# Designing a minibinder against a DUF4878 domain-containing protein

A helical methionine stands out at this site, its flexible, nonpolar side chain meeting both the first and last helices of the starting binder. It belongs to the target, a DUF4878 domain-containing protein from Verrucomicrobiaceae. All structures and binding effects here are computed predictions, not laboratory measurements.

Target sequence: MLAVSVSLSGCGSKKHKSPEAVFEAAKSAMADEDMEGFMNCLTPESQDLLAGAMVMLGTMMKGLAALGGEDADAQQSMSKIGKVLEDHGLTEDAMKKMEGADESDPASAMKRLVEPVKDKAAFVGDMFEVFSGMEDGAAVQKDFQFKGTLKDIKIDGDSASAVLEDGGTSDPFQFKKVKGSWLIHLDPSELAGGFPGN

Starting minibinder, 86 residues: QRRGNFSLLSRYFRLRRAIADAPENRPDPEERADLARKMFRRFPDAFRALVRLLSNPSSDGDIAFAIFEAFADFLDDTERDLERAQ

In silico complex, binder last:
Amino acid sequence: MLAVSVSLSGCGSKKHKSPEAVFEAAKSAMADEDMEGFMNCLTPESQDLLAGAMVMLGTMMKGLAALGGEDADAQQSMSKIGKVLEDHGLTEDAMKKMEGADESDPASAMKRLVEPVKDKAAFVGDMFEVFSGMEDGAAVQKDFQFKGTLKDIKIDGDSASAVLEDGGTSDPFQFKKVKGSWLIHLDPSELAGGFPGN
Amino acid sequence: QRRGNFSLLSRYFRLRRAIADAPENRPDPEERADLARKMFRRFPDAFRALVRLLSNPSSDGDIAFAIFEAFADFLDDTERDLERAQ
């Protein structure tokens, strides 16, 4: 009878040992509708972009809810969105400081919008929950999945490239190794290379 | 062009200010509520467009630009509808 092996217990962040591993982790998070888990598969730069998008949508929706006046559904939406924003450091004062921003670079603008946010994955997860609950039977999960099959993975140091093939289309897919973990990189303009993003 | 108008973040701030100022510019509460309802009806499309961008980023992808364009179109369409109702 062999001795019982000791299992390692992980309470911290998981490290992804390969581009394939992080892609599968992201697919699993998407299948579970776990936006926070999906965010944790992204590079910090990609998290800035997604969190910035959620700030823009959240602040606009809060403004629209306030415009609706005494409507009970609008007031409830405003309260839910406002609570997520304030819980994550996006107070009225923080938001006012951003109104004067002039920027020529979308990535820098998004990073500025989320500067008060300490945990971008938790923020995006919380806002995703609010937005998903605002519509009856919304089919968000049908859109929250990778379309196609990952192919042609090429690793070069701390960078990796691949293609996501879906029928007749082939879209670039990028990875970066950050602090020993492979992460998905969604900002092609920040990678400078193969994308004419400017 | 894909290098487009990077002043789109400036457009975001202007649109946000316009929504915030709308009560002063449209004092009739029912008109404001109607505008809000029309814009809320278009929110699911904007939100789902963001979710799709995250799931399958384009090689043309400037996610911030795509969001600005979608939201600007959303607001412009809503204002156009209200003008035609008058």

That methionine is target Met60. Each step mutates the running best, initially the starting design.

Step 1. Should the binder carry Arg32Lys + Asn56Asp, its predicted affinity falls. In helix 2, Lys32 only grazes target Leu67, where arginine rested. The new loop aspartate lies near target Asp171, so charge repulsion may contribute.

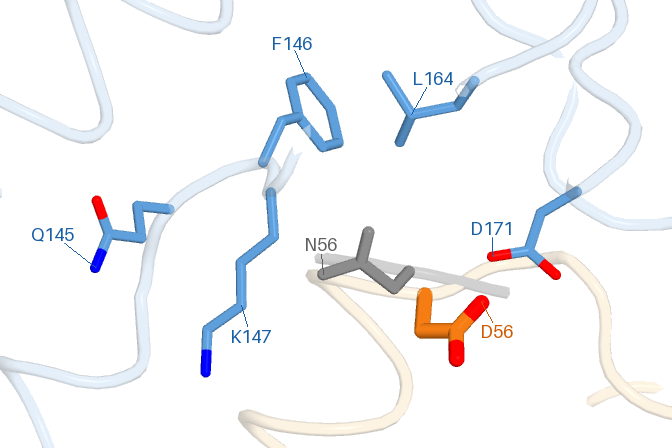
Asn56Asp near target Leu164 and Asp171, with the old side chain gray, the new orange and target residues blue. Only one of the repeated predictions is pictured each time, with dashes for its possible hydrogen bonds; a bond that most other predictions lack is treated as absent in the text.

Step 2. What Phe6Asp + Phe47Arg does to modelled binding is reduce it sharply. Binder loop position 6 loses target Ser104. In helix 2, Arg47 keeps target Phe131 but loses Phe128 and Val140, and the binder shifts. This hydrophobic patch probably accommodates a charge poorly.

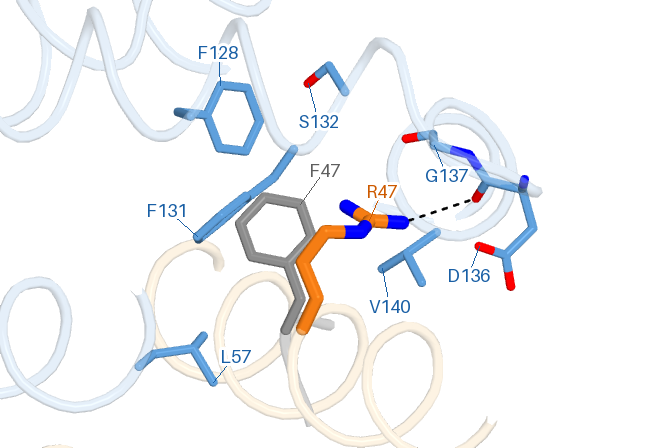
Phe47Arg beside target Phe128, Phe131 and Val140.

Step 3. For Phe6Ile + Leu35Pro + Phe43Tyr, predicted binding is lower. Binder Tyr43 trades target Phe131 for a hydrogen bond to the Glu135 backbone, while Ile6 and Pro35 lose target Ser104 and Leu67, respectively. Proline, lacking a backbone amide hydrogen, may also disturb helix 2.

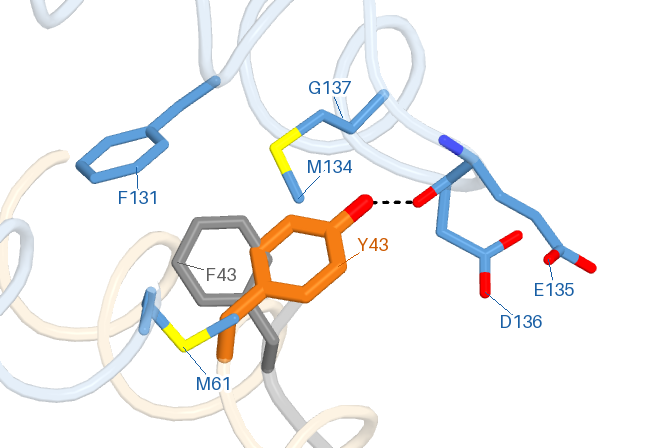
Phe43Tyr beside target Met61, Phe131, Met134 and Glu135.

Step 4. Against the target, Arg2Ile + Phe6Leu is predicted to perform far worse than the running best. These loop positions give up a glancing touch on target Asn198 and contact with Ser104. Such small losses hardly explain the large drop.

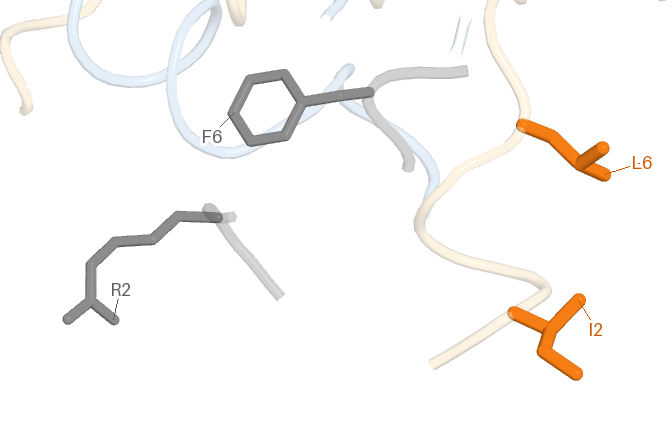
Arg2Ile + Phe6Leu, with the old binder superimposed on the new pose and no target residue near enough to draw.

Step 5. Carrying Phe6Arg + Asn56Asp, the binder is expected to be weaker than the running best. Arg6 only brushes target Ser104, and Asp56 has no lasting partner. Aspartate shows no close approach to target Asp171 here, so repulsion cannot explain both this result and step 1.

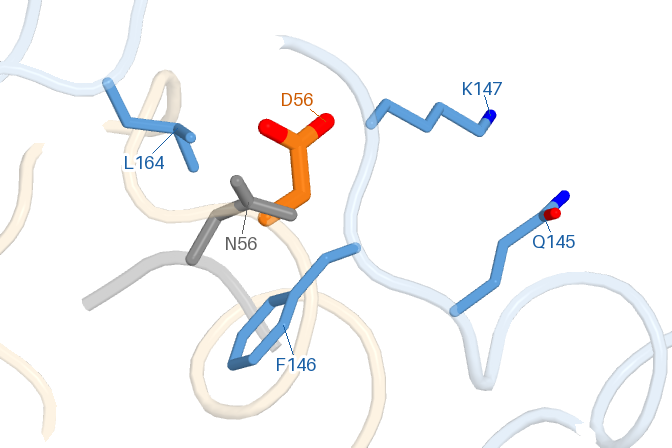
Asn56Asp near target Gln145, Phe146, Lys147 and Leu164.

Step 6. Should the binder carry Phe40Arg + Pro44Leu, its predicted affinity rises greatly. Arg40 keeps target Met61 and Met134 and adds a salt bridge to Glu70. Binder Leu44 reaches target Met61, Phe131 and Met134, where proline met only Glu135. Charge pairing, fuller packing and a more regular helix 2 could all contribute. Both mutations carry forward.

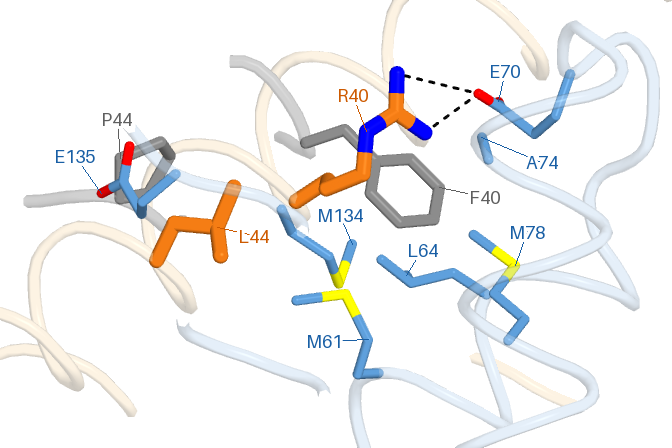
Phe40Arg + Pro44Leu among target Met61, Glu70, Met134 and Glu135.

Step 7. Phe6Ser + Leu15Ala improves modelled binding relative to the running best. Binder position 6 is by now detached from the target with either side chain, and Ala15 in helix 1 largely withdraws from target Met60. Binder Thr78 gains that methionine and Leu8 gains target Met110, suggesting that the helices settle differently. Both mutations are kept.

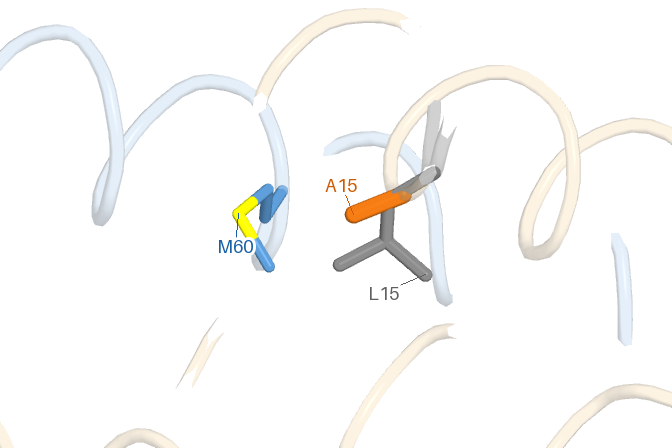
Leu15Ala beside target Met60.

Step 8. For Arg48Phe + Asp60Phe + Asp62Asn, predicted binding is higher. Binder loop position 60, previously just skimming target Pro172, now nestles among target Phe38, Phe146, Phe173 and Leu186, a natural setting for an aromatic ring. Asn62 removes a negative charge near target Glu190, while Phe48 gives up a salt bridge to target Asp143 and meets Val140. Their separate contributions are unknown, and all three join the running best.

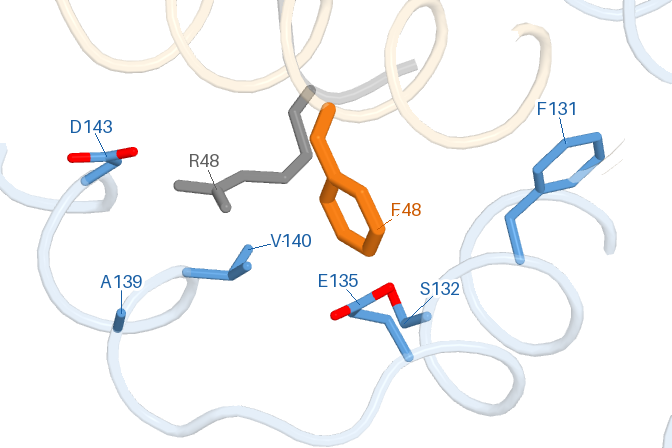
Arg48Phe near target Glu135, Val140 and Asp143.

Step 9. Against the target, Phe60Ile + Glu69Lys + Thr78Gln is predicted to perform far worse than the running best. Ile60 touches target Leu49 and Leu186 but leaves the aromatic cluster. In helix 3, Gln78 loses target Met60, while position 69 stays unengaged. Either packing loss could be costly.

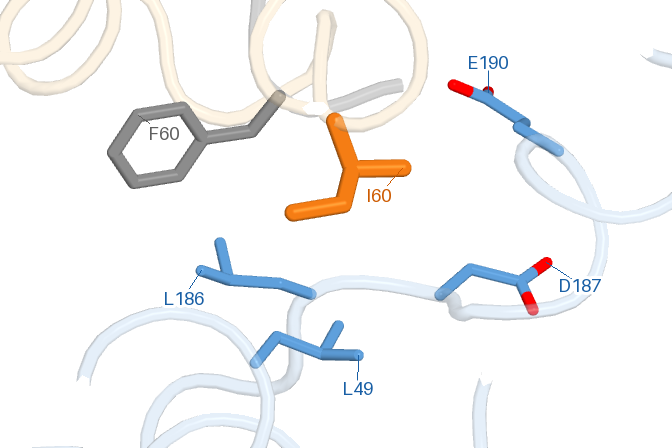
Phe60Ile near target Leu49 and Leu186, with the old binder superimposed on the new pose.

Step 10. Carrying Pro57Tyr + Gly61Asn + Phe65Leu, the binder is expected to be much weaker. Tyr57 loses target Phe173, although Asn61 settles against target Pro172 and Leu65 against target Leu191 and Phe195. Replacing rigid proline and flexible glycine may distort the binder loop enough to outweigh those additions.

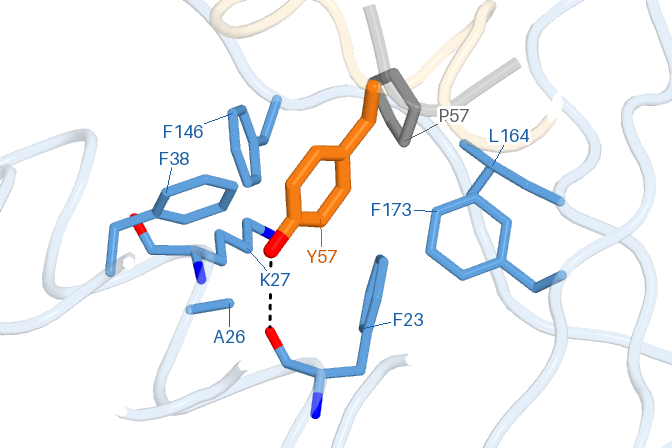
Pro57Tyr beside target Phe146, Leu164 and Phe173.

Step 11. Should the binder carry Arg16Glu + Phe65Ile, its predicted affinity holds steady. In helix 1, Glu16 keeps arginine's contacts with target Thr59 and Met60 and adds hydrogen bonds, while Ile65 meets target Leu191. Binder position 16 apparently does not require a positive charge. The running best is unchanged.

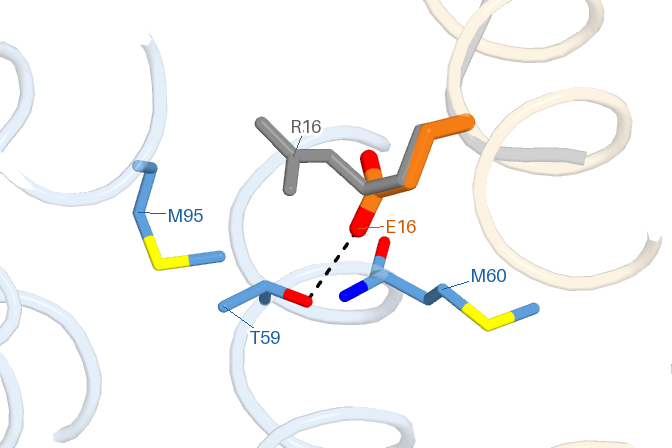
Arg16Glu beside target Thr59, Met60 and Met95.

Step 12. What Phe13Arg + Phe65Gly + Phe68Leu does to modelled binding is essentially nothing. Arg13 hydrogen bonds to the target backbone at Met98, Glu99 and Ala101, perhaps offsetting the lost ring. Binder position 65 remains peripheral, and Leu68 retains target Leu49, Pro106 and Met110. None is kept.

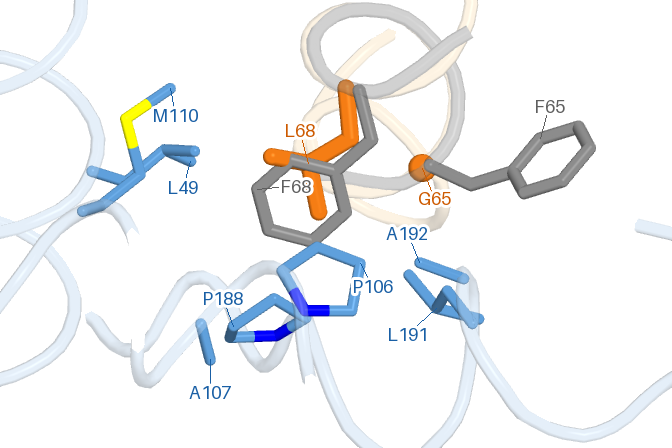
Phe65Gly + Phe68Leu near target Leu49, Pro106, Met110 and Leu191.

Step 13. For Leu44Ile + Phe68Tyr, predicted binding is steady. Ile44 keeps target Met134 while exchanging Met61 for Glu135. Binder Tyr68, like leucine before it, loses only target Ala107. Both positions seem to tolerate other bulky side chains, but neither mutation carries forward.

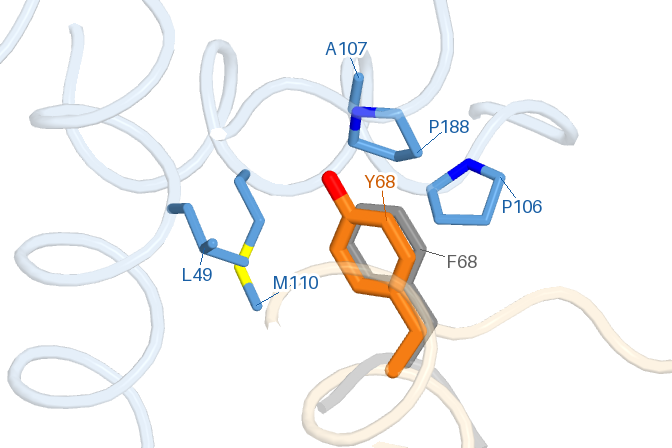
Phe68Tyr beside target Leu49, Pro106, Ala107 and Met110.

Step 14. Against the target, Pro23Arg + Leu54Ala + Glu69Gln is predicted to perform worse than the running best. Arg23 loosens contact with target Ala66 and Leu67. In helix 2, Ala54 meets target Phe38 instead of Met35 and Leu50, plausibly leaving hydrophobic space unfilled. Binder position 69 again finds no partner.

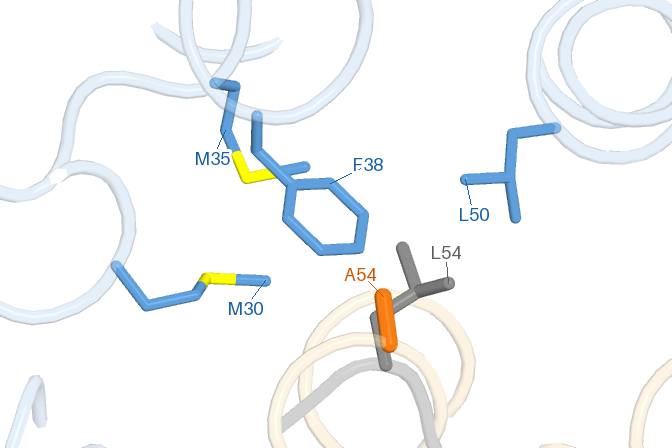
Leu54Ala among target Met30, Met35, Phe38 and Leu50.

Step 15. Carrying Arg32Tyr + Thr78Tyr, the binder is expected to be far weaker. Tyr32 still rests on target Leu67, but Tyr78 leaves target Met60, as does binder Arg16. Together with step 9, this suggests that larger residues fit poorly at position 78, though neither step isolates it.

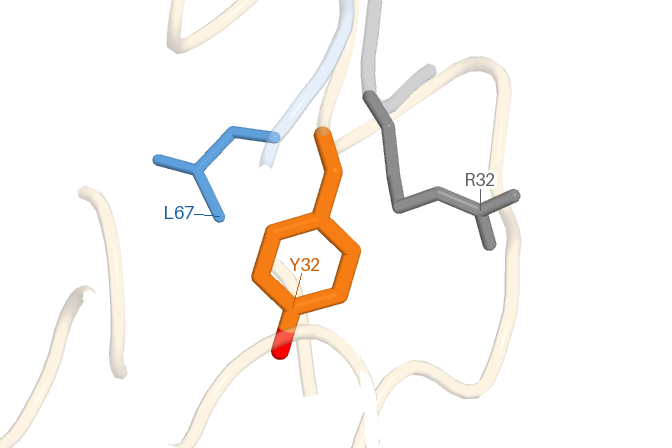
Arg32Tyr beside target Leu67.

Step 16. Should the binder carry Arg16Tyr + Val51Leu, its predicted affinity falls. Tyr16 exchanges target Met60 for Met95. Binder Leu51 keeps target Phe128 and Phe144, but its bulk may nudge helix 2, where Arg41 loses a salt bridge to target Glu135.

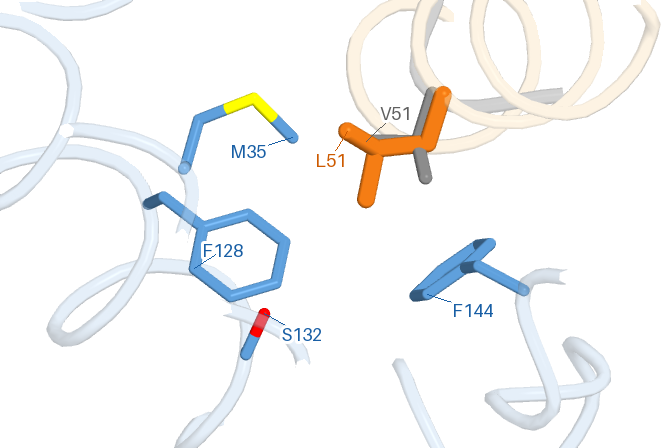
Val51Leu beside target Phe128 and Phe144.

Step 17. Arg40Ile + Gly61Ser reduces modelled binding relative to the running best. Ile40 lies against target Met61 and Leu64 but cannot form the salt bridge to Glu70, a likely cost. Binder Ser61 touches target Pro172 more closely than glycine, yet may constrain the loop.

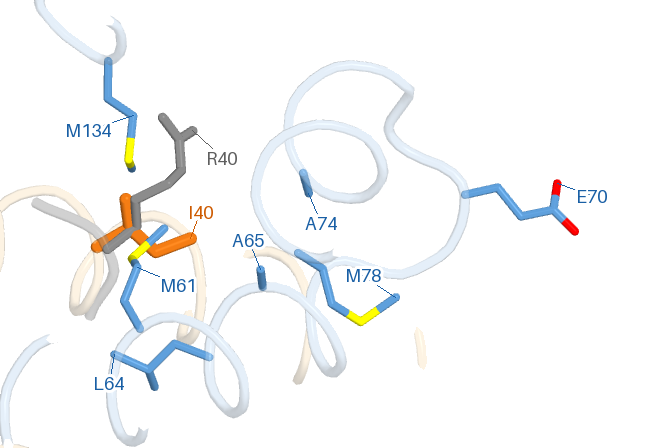
Arg40Ile near target Met61, Leu64 and Glu70.

Step 18. For Pro23Tyr + Arg40Val + Phe43Met, predicted binding is lower. Binder Tyr23 and Met43 keep their predecessors' partners, whereas Val40 retains only target Met61, losing Glu70, Ala74 and Met134. This again points toward arginine at position 40, without proving it responsible.

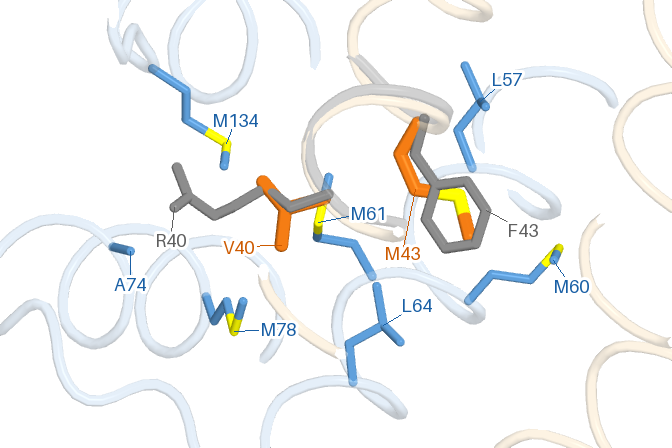
Arg40Val + Phe43Met near target Met60, Met61 and Leu64.

The overall best is the step 8 design, predicted to bind far better than the start and with a confidently modelled interface. It carries Phe6Ser + Leu15Ala + Phe40Arg + Pro44Leu + Arg48Phe + Asp60Phe + Asp62Asn.

Final sequence: QRRGNSSLLSRYFRARRAIADAPENRPDPEERADLARKMRRRFLDAFFALVRLLSNPSSFGNIAFAIFEAFADFLDDTERDLERAQ

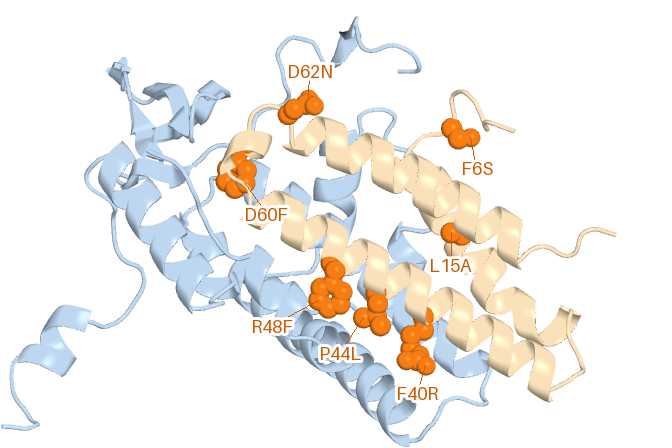
The final complex, target pale blue and binder pale orange, with side chains that differ from the start as orange spheres.

The predictions favor a broad hydrophobic interface with well-placed charges. Binder Tyr12, Ile19, Phe43 and a compact Thr78 surround target Met60, while binder Phe47, Val51 and Leu54 supply nonpolar packing along helix 2. The best designs combine Arg40, paired with target Glu70, with leucine or isoleucine at 44. They also place Phe60 in the target's aromatic cluster, on a loop retaining Pro57 and Gly61. Binder positions 13, 65 and 68 appear more forgiving.

Because the mutations come in groups, these preferences remain inferences. The predictions argue against a charge at binder position 47, proline at 35, short nonpolar residues at 40, shrinking Leu54, enlarging Thr78 and removing the ring at 60.